Designing a minibinder against a Chryseobacterium DUF86 protein

A tyrosine projecting from a helix was the most distinctive residue of the site on the target, a DUF86 domain-containing protein from Chryseobacterium. Its ring offered a surface for packing, and its hydroxyl a partner for hydrogen bonds.

Target sequence: MELSTEQLRSHSISFDMAVSRLQIIIKGLNDALAYLRCEEQGIDWWGTINEKYEYESIYNLAILAFEHYLETILTDFKIFDEEDNSQLYYSEPNISLIFILAKYIKNELEFPQKALNHYNLNIHDYPVYNGIIALNPQKDLEDIIKQMQNWRNKIINIYYQKSEQNSSTE

Starting minibinder sequence: SNSAAAENLSAETKQKIENMVVFLLFVGDPKSQEDLIEKIEKNAEIIAEESGEDYDDILEYALDALEELQA

Computed backbone of the complex, before any changes:
């Protein structure tokens, strides 16, 4: 059975299949963090003095996975095609921060400190690690997924409201 | 900045304007300075509508924030 483009989009909107893939990835990253924490406890206190250094790479991957999930949401709801939806990004400071951190990760040497000032982050002081703390003080990556799911739910409500308005204007 | 616009706007609206400018500049991949300013103008209109605060104050605050970020 072949579904139309609109039927496929409606199915993707109703069933967040991308979040399941993200949850699997984040579970793997949490396992990697747990492994590093156990290995650090086997090293003396010298080995634990810079958790930020040890975990930055893993948090980089987490931010990129989060950003990819956010891009999937934007694609599903055609948000890139309509400028009047930009407020969805910047009305949610944590969602904007994920995008900013992803840009930093992709452009480190050319990324301006001024972009990070808004979030009280320093480009020379593990901005991704400290950005994760800004997103959730306990560095709970699964809570950050919930924040993104909450953002997705707000977008779904706006999408259905626009669909109802378009249907009734004729 | 401590412009007249900054004194007229609520703290909530100033924060939203700053979020908007930072996002449009650093994530939005603007095609040109003109494109960026047009997007700021459109979003200032949306923020004015939502907040009930003055569009000219919002736009002035946004452009001041942009100037600081691009300096």

All structures and effects on binding described here were computed, and none was measured in an experiment.

In the starting model, that tyrosine, target Y90, lay against K16, N19 and M20 of the binder's second helix and N43 and I47 of its third. The second helix also reached target H118 through Q15, N19 and V22, and a largely nonpolar surface, including target Y89, F99, I100 and A115, through F23, F26 and V27. The fourth helix met target K114 near the end of the 71-residue binder. Each trial applied its edits to the best binder so far, called the baseline, and was compared with it.

Trial 1 introduced F23N and F26R, and the design was predicted to bind much more weakly. Binder F23 had rested against target Y89 and F99, and binder F26 against target P112 and A115. With both rings replaced, the binder could not be placed reliably on the target. Polar and charged side chains probably suited this nonpolar surface poorly, although the effects of the two edits could not be separated.

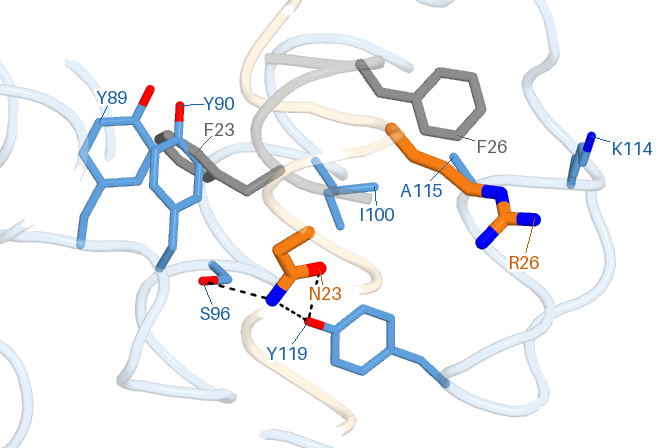
Binder edits F23N and F26R near target Y89, Y90, I100 and A115, with old side chains in gray, new ones in orange and target residues in blue. These views use one predicted model apiece and draw its polar contacts as dashes; a bond that most other predictions lack is treated as absent in the text.

Trial 2 combined F23Y, N43K and L69W, which together were predicted to impair binding. Binder Y23 kept the contact with target F99 but lost Y89, and K43 gave up the asparagine's hydrogen bond and packing with target Y90. In the fourth helix, W69 reached beyond target K114 to A115 and H118. The binder also shifted, and M20 left target Y90, so the tryptophan's broader contact apparently did not offset the losses around the tyrosine.

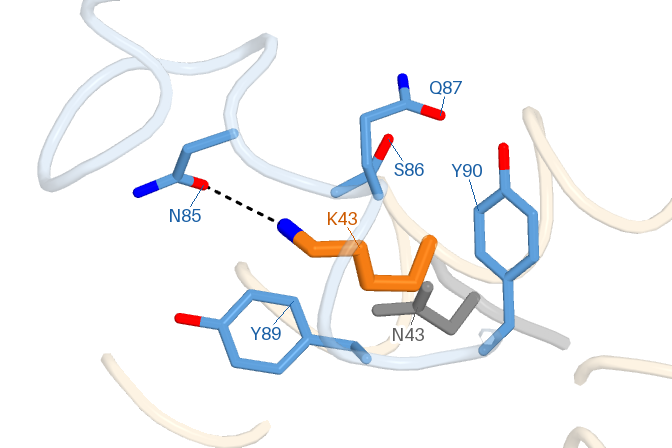
Binder edit N43K beside target S86, Q87, Y89 and Y90.

In trial 3, N19Y with V22F was computed to be strongly unfavorable. Binder N19 had formed hydrogen bonds to target H118 and the backbone of Y90, while V22 lay against the same histidine. The edited design gave no dependable model of the complex. Two aromatic rings, one helical turn apart, may have crowded this part of the interface.

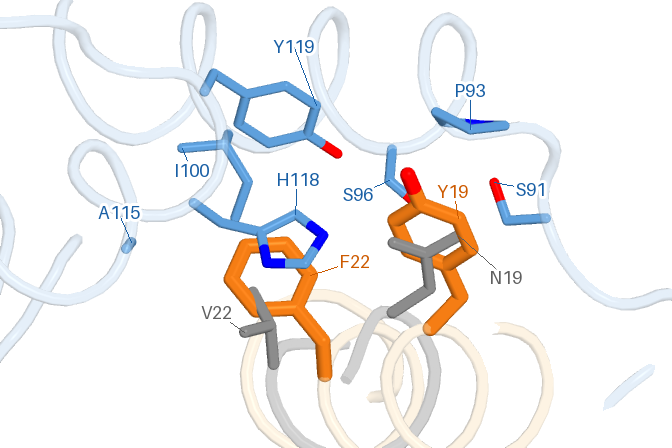
Binder edits N19Y and V22F with target P93, A115, H118 and Y119.

Trial 4 made N19Y, V27I and N43D, giving a design predicted to bind more weakly. Binder Y19 lay against target P93, H118 and Y119 but made none of the asparagine's hydrogen bonds. I27 retained target F99 and I100 and added K103, while D43 hydrogen-bonded to target S86 and Y90. The lost bonds at position 19 were a plausible cost, though the other edits could have contributed.

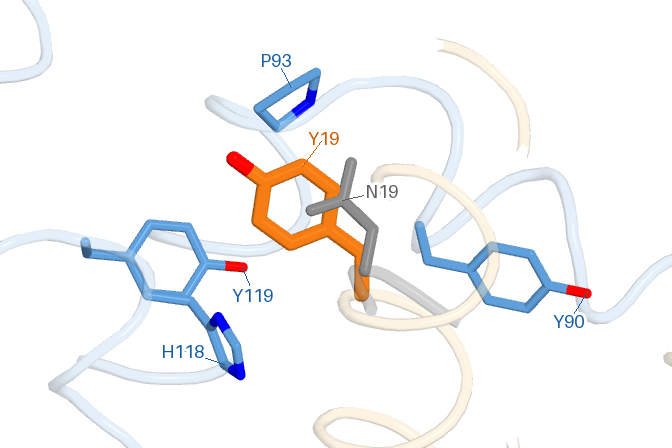
Binder edit N19Y among target Y90, P93, H118 and Y119.

The edits of trial 5, F23R and I46S, were predicted to impair binding. Binder R23 lay along target Y90, S96 and F99 but no longer met Y89, and N43 lost its hydrogen bond to target Y90. Position 46, in the third helix, only grazed the target with either side chain. Arginine's long chain could supply some packing, but its charged tip was probably a poor substitute for a nonpolar ring.

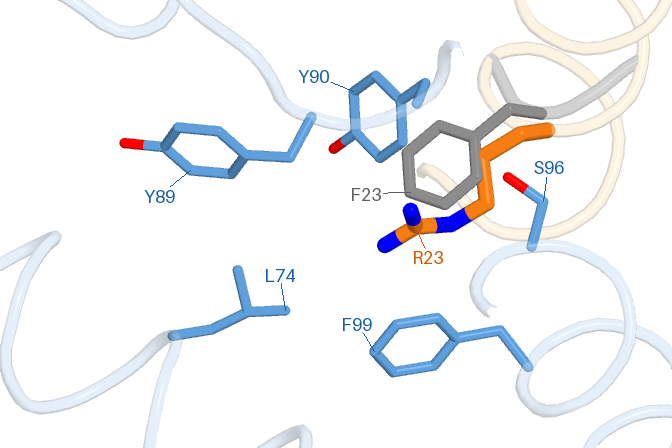
Binder edit F23R beside target Y89, Y90, S96 and F99.

Trial 6 paired M20Q with E50D and left predicted binding essentially unchanged. Binder Q20 rested on target Y90 as the methionine had, and D50 lost only a glancing contact with target Q87. Elsewhere, binder F23 gained contact with Y90 as K16 and I47 lost it. Position 20 thus appeared to tolerate a polar side chain of similar length, but the edits were not kept.

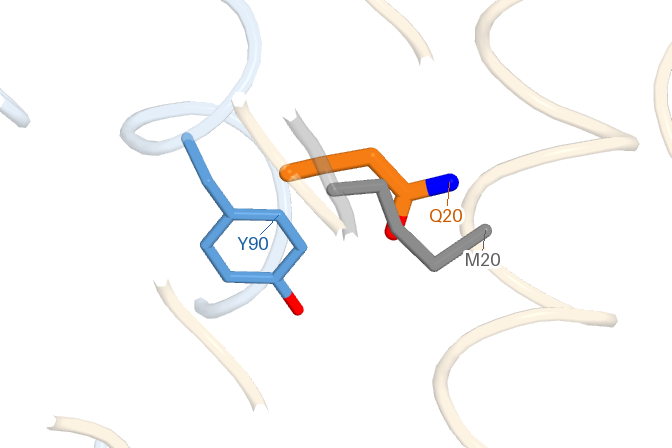
Binder edit M20Q next to target Y90.

In trial 7, a design carrying N19Y, L69V and A71S was predicted to bind more weakly. Binder Y19 again exchanged hydrogen bonds for packing against target P93, H118 and Y119. The shorter V69 scarcely reached target K114, although the terminal S71 hydrogen-bonded to that lysine through both backbone and side chain. The new bonds at the chain end apparently did not make up for the losses.

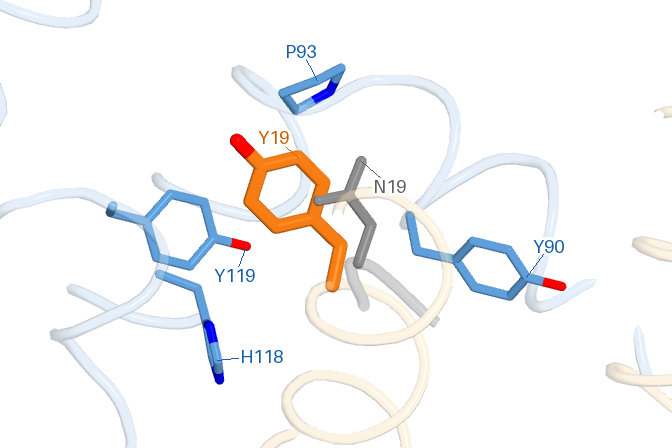
Binder edit N19Y with target Y90, P93, H118 and Y119.

Trial 8 combined N19F, I46E and A71S and was computed to be unfavorable. Binder F19 met the same target residues as Y19 had, also without hydrogen bonds. E46 lay at the fringe of target D84 and Q87, and S71 made a backbone hydrogen bond to target K114. Every design with a ring at position 19 had fallen below the baseline, suggesting that aromatic packing there was worth less than polar bonding, though no trial isolated that change.

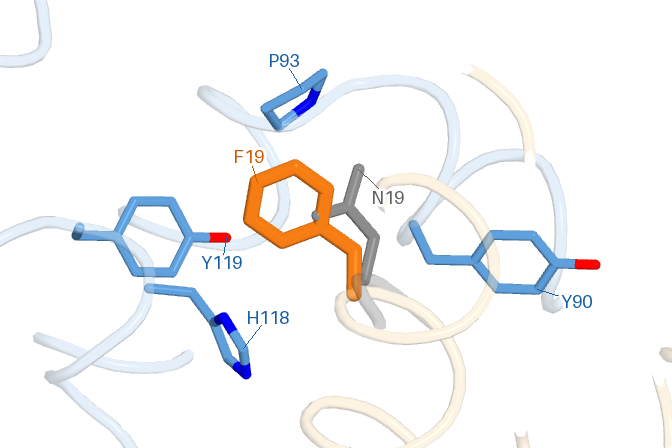
Binder edit N19F among target Y90, P93, H118 and Y119.

Trial 9 introduced N19D and I46K, and the design was predicted to bind more tightly. Binder D19 kept a hydrogen bond to target H118 but lost the asparagine's other contacts, and K46 only brushed target Q87 and Y90. Binder F26 also lost its packing against target P112, as did L69 against target K114, so the contacts alone did not explain the gain. A carboxylate may have been a stronger partner for the histidine, and the lysine may have complemented nearby acidic target residues such as D84. Both edits were carried into the new baseline.

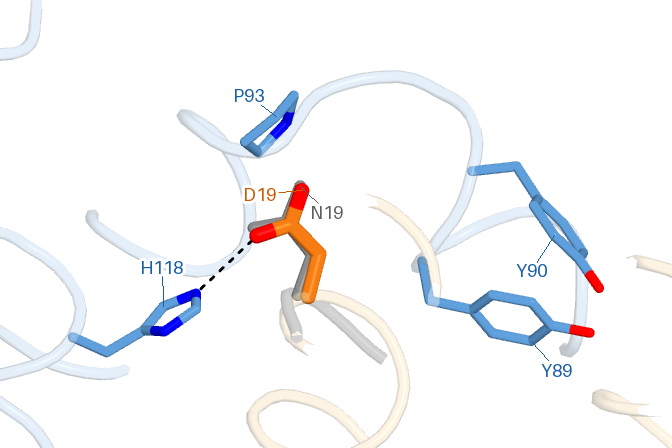
Binder edit N19D with target Y89, Y90, P93 and H118.

In trial 10, E18H, F26L and E68Y were together predicted to impair binding. In the baseline, binder F26 touched target L109, F111 and A115, whereas L26 met F111 and P112. H18 settled against target H118, and Y68 engaged target K114 and N117. Although other contacts also formed, binder V22 lost target H118 and V27 lost target F99. Additions at the edges may have come at the expense of the second helix's central packing.

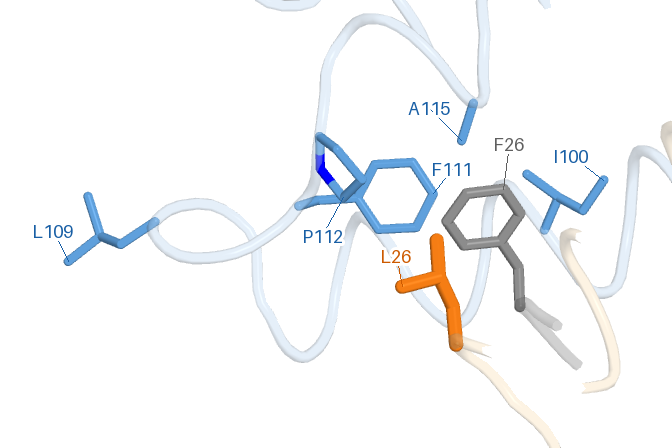
Binder edit F26L near target L109, F111, P112 and A115.

Trial 11 made E18Y, F23D and K46G, a combination computed to be strongly unfavorable. Binder E18 and K46 had made only marginal contact, while F23 had leaned on target Y89. No bound arrangement could be modelled with confidence after the edits. Burying a carboxylate in place of the ring would be costly and was a likely cause, although glycine could also have destabilized the third helix.

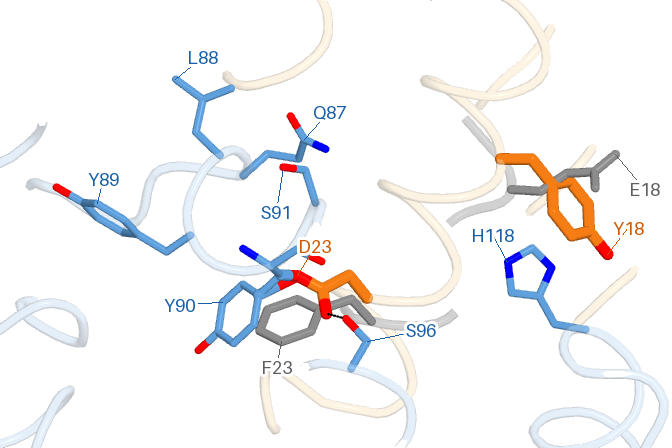
Binder edits F23D and E18Y with target Y89, Y90, S96 and H118.

With F26L, K42E and L69A, the design in trial 12 was predicted to bind much more weakly. Binder L26 kept target A115 and gained I100 but lost L109 and F111. Position 42 had no persistent contact before or after, and position 69 remained barely within reach of target K114. These changes did not account for so large a drop. The charge reversal may have mattered, since K42 had formed a salt bridge with target E83 in the starting model.

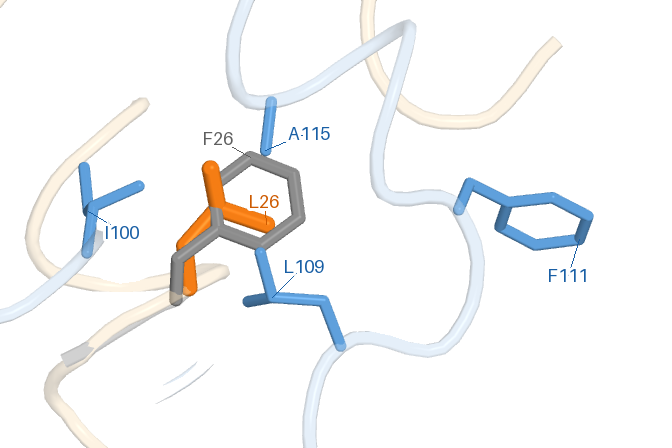
Binder edit F26L beside target I100, L109, F111 and A115.

Trial 13 combined D19G, V27Q and A71V and was predicted to impair binding severely. Binder G19 had no side chain to bond with target H118, and Q27 kept target F99 but exchanged I100 for K103. V71 preserved the backbone hydrogen bond to target K114. The likely costs therefore lay in the second helix, which lost a polar anchor, acquired a flexible glycine and presented an amide to a nonpolar patch.

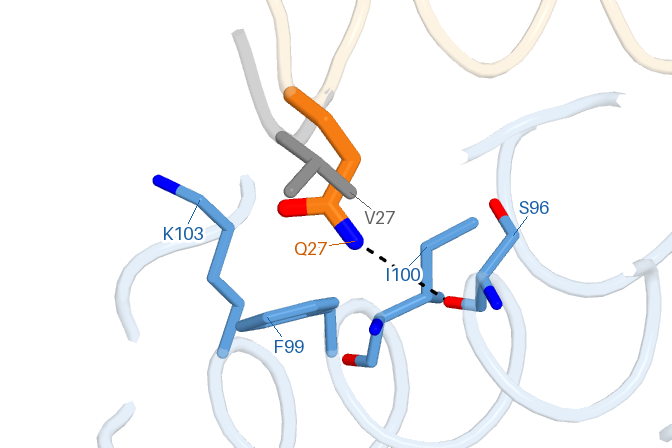
Binder edit V27Q near target S96, F99, I100 and K103.

In trial 14, E18P with E50A was computed to be unfavorable. Binder position 18 still only skimmed target H118, and position 50 made no lasting contact with either side chain, so direct contacts offered little explanation. Elsewhere, binder I47 lost target Y90 and F26 regained target P112. Proline lacks the backbone hydrogen that a helix needs, and it may have distorted the segment carrying D19.

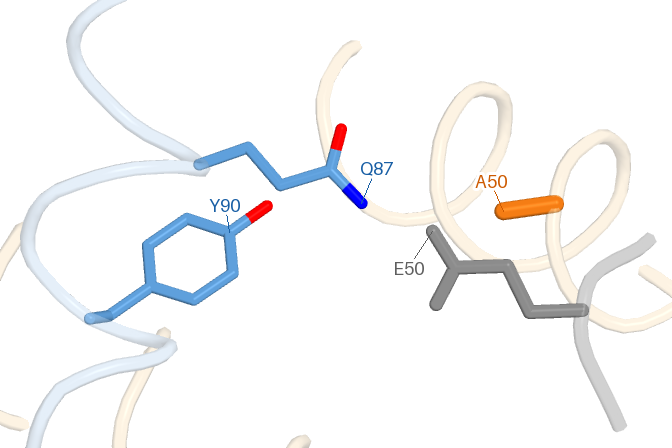
Binder edit E50A with target Q87 and Y90.

Trial 15 introduced V27F and L69E, giving a design predicted to bind far more weakly. Binder V27 had fitted against target F99 and I100, whereas the larger F27 met Y89 and F99. E69 remained at the margin of target K114 without forming a salt bridge. Binder K46 did form one with target D84, while F23 gained and I47 lost contact with target Y90. The ring at position 27 may have been too bulky for the space that valine filled.

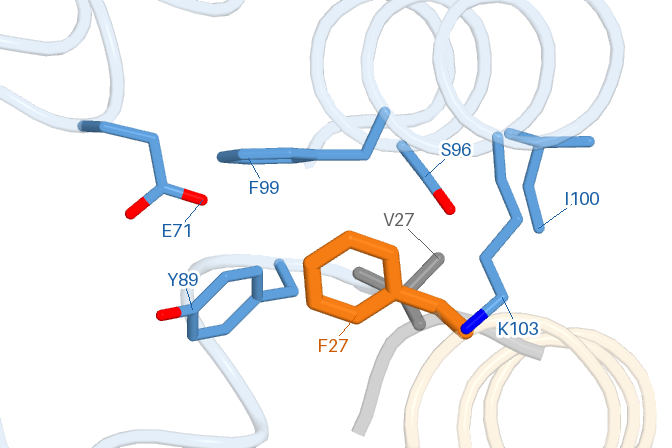
Binder edit V27F among target Y89, F99, I100 and K103.

The edits of trial 16, Q15M, F23I and N43H, were predicted to impair binding. Binder M15 lay against target H118, I23 touched target Y89, Y90, S96 and I100, and H43 met target Q87 and hydrogen-bonded to Y90. Contact broadened at each edited position, which left the result unexplained. One possibility was that a branched isoleucine could not reproduce the fit of a flat ring among the target's aromatic residues.

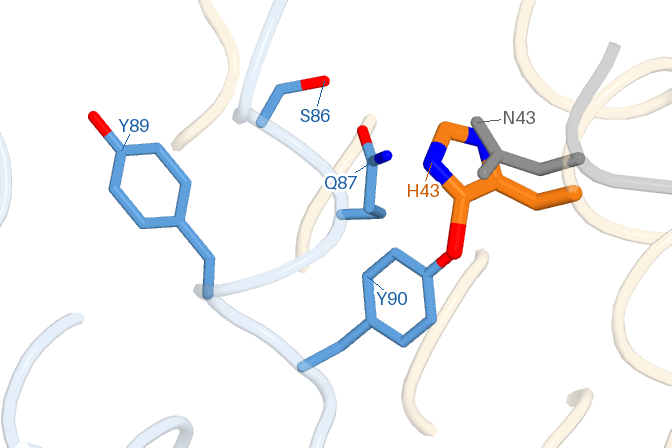
Binder edit N43H beside target S86, Q87, Y89 and Y90.

Trial 17 paired E18K with I47S, and the design was predicted to bind more weakly. Binder K18, like the glutamate, hardly touched target H118. I47 had covered part of target Y90, but the small, polar S47 made no stable contact. Losing this nonpolar cover may have outweighed the packing that binder F23 gained with target Y90 and F99, although the charge reversal could also have contributed.

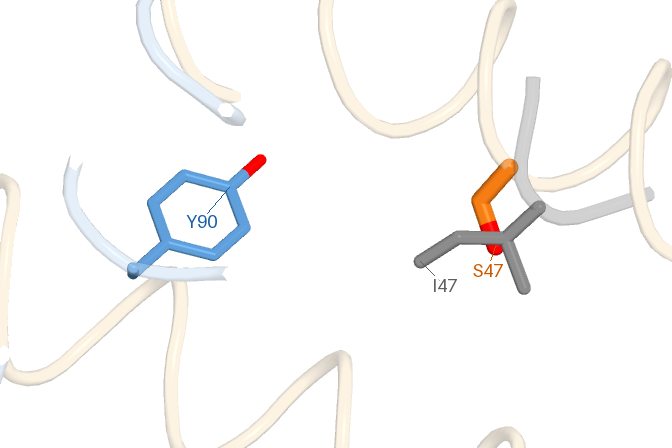
Binder edit I47S next to target Y90.

In trial 18, K16L, F26A and E68D were together predicted to improve binding. Binder K16 had made no persistent contact in the baseline, whereas L16 lay against target Y90 and S91. A26 kept target L109 but gave up F111 and A115, and D68 made a backbone hydrogen bond to target K114. Binder V22 gained target A115 and F23 gained target Y90 and S96, while I47 lost Y90. Leucine probably gave the tyrosine a better nonpolar partner, and alanine may have let the helix settle closer, but no edit could be credited alone. All three were kept.

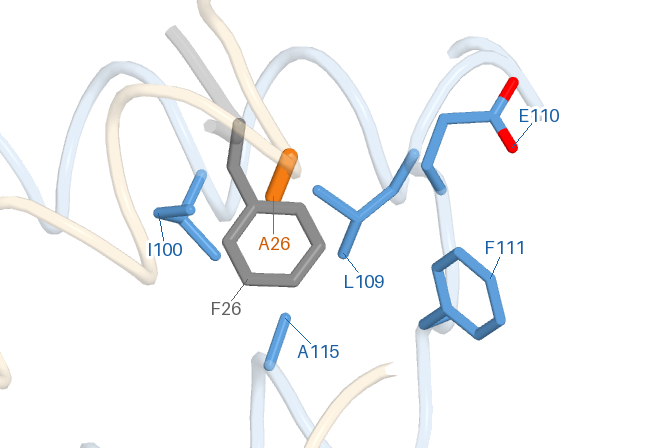
Binder edit F26A near target I100, L109, F111 and A115.

The design from trial 18 was the best overall. It carried K16L, N19D, F26A, I46K and E68D, had a confidently modelled interface, and was predicted to bind much more tightly than the starting design.

Final sequence: SNSAAAENLSAETKQLIEDMVVFLLAVGDPKSQEDLIEKIEKNAEKIAEESGEDYDDILEYALDALEDLQA

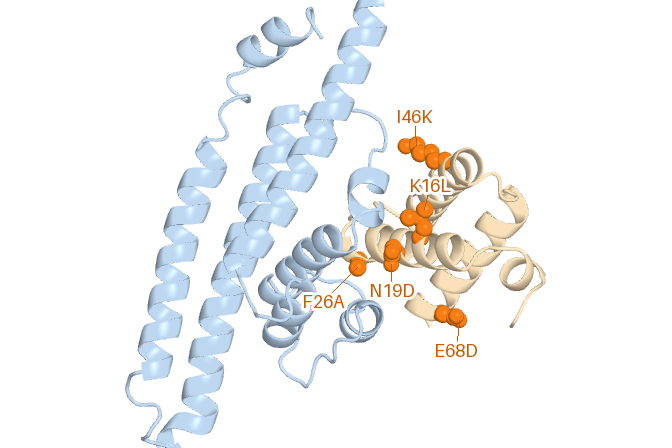
The whole final complex, with the target in pale blue, the binder in pale orange and the side chains that differ from the start as orange spheres.

Because every trial combined edits, preferences at single positions remained inferences. The predictions favored a binder whose second helix carried most of the interface. Around target Y90, they favored leucine at binder position 16, methionine or the similarly sized glutamine at 20, and a hydrogen-bonding asparagine at 43. Toward target H118, they favored a short hydrogen-bonding side chain at 19, aspartate in the best design, with valine beside it at 22. On the surface formed by target Y89, F99 and I100, they favored phenylalanine at 23 and a compact valine at 27. Position 26 did not require a ring, since alanine served there, although designs with leucine or arginine fared worse. At the rim of the final model, binder K46 and E50 hydrogen-bonded to target D84 and Q87, respectively, and D68 and A71 held target K114 through backbone bonds.

The predictions disfavored designs with an aromatic residue or glycine at 19, any tested replacement for F23, a larger or polar side chain at 27, or proline within the second helix. Added contacts alone were a poor guide, and the favored designs were those that kept both the nonpolar packing of positions 23 and 27 and the hydrogen bond from position 19 to target H118.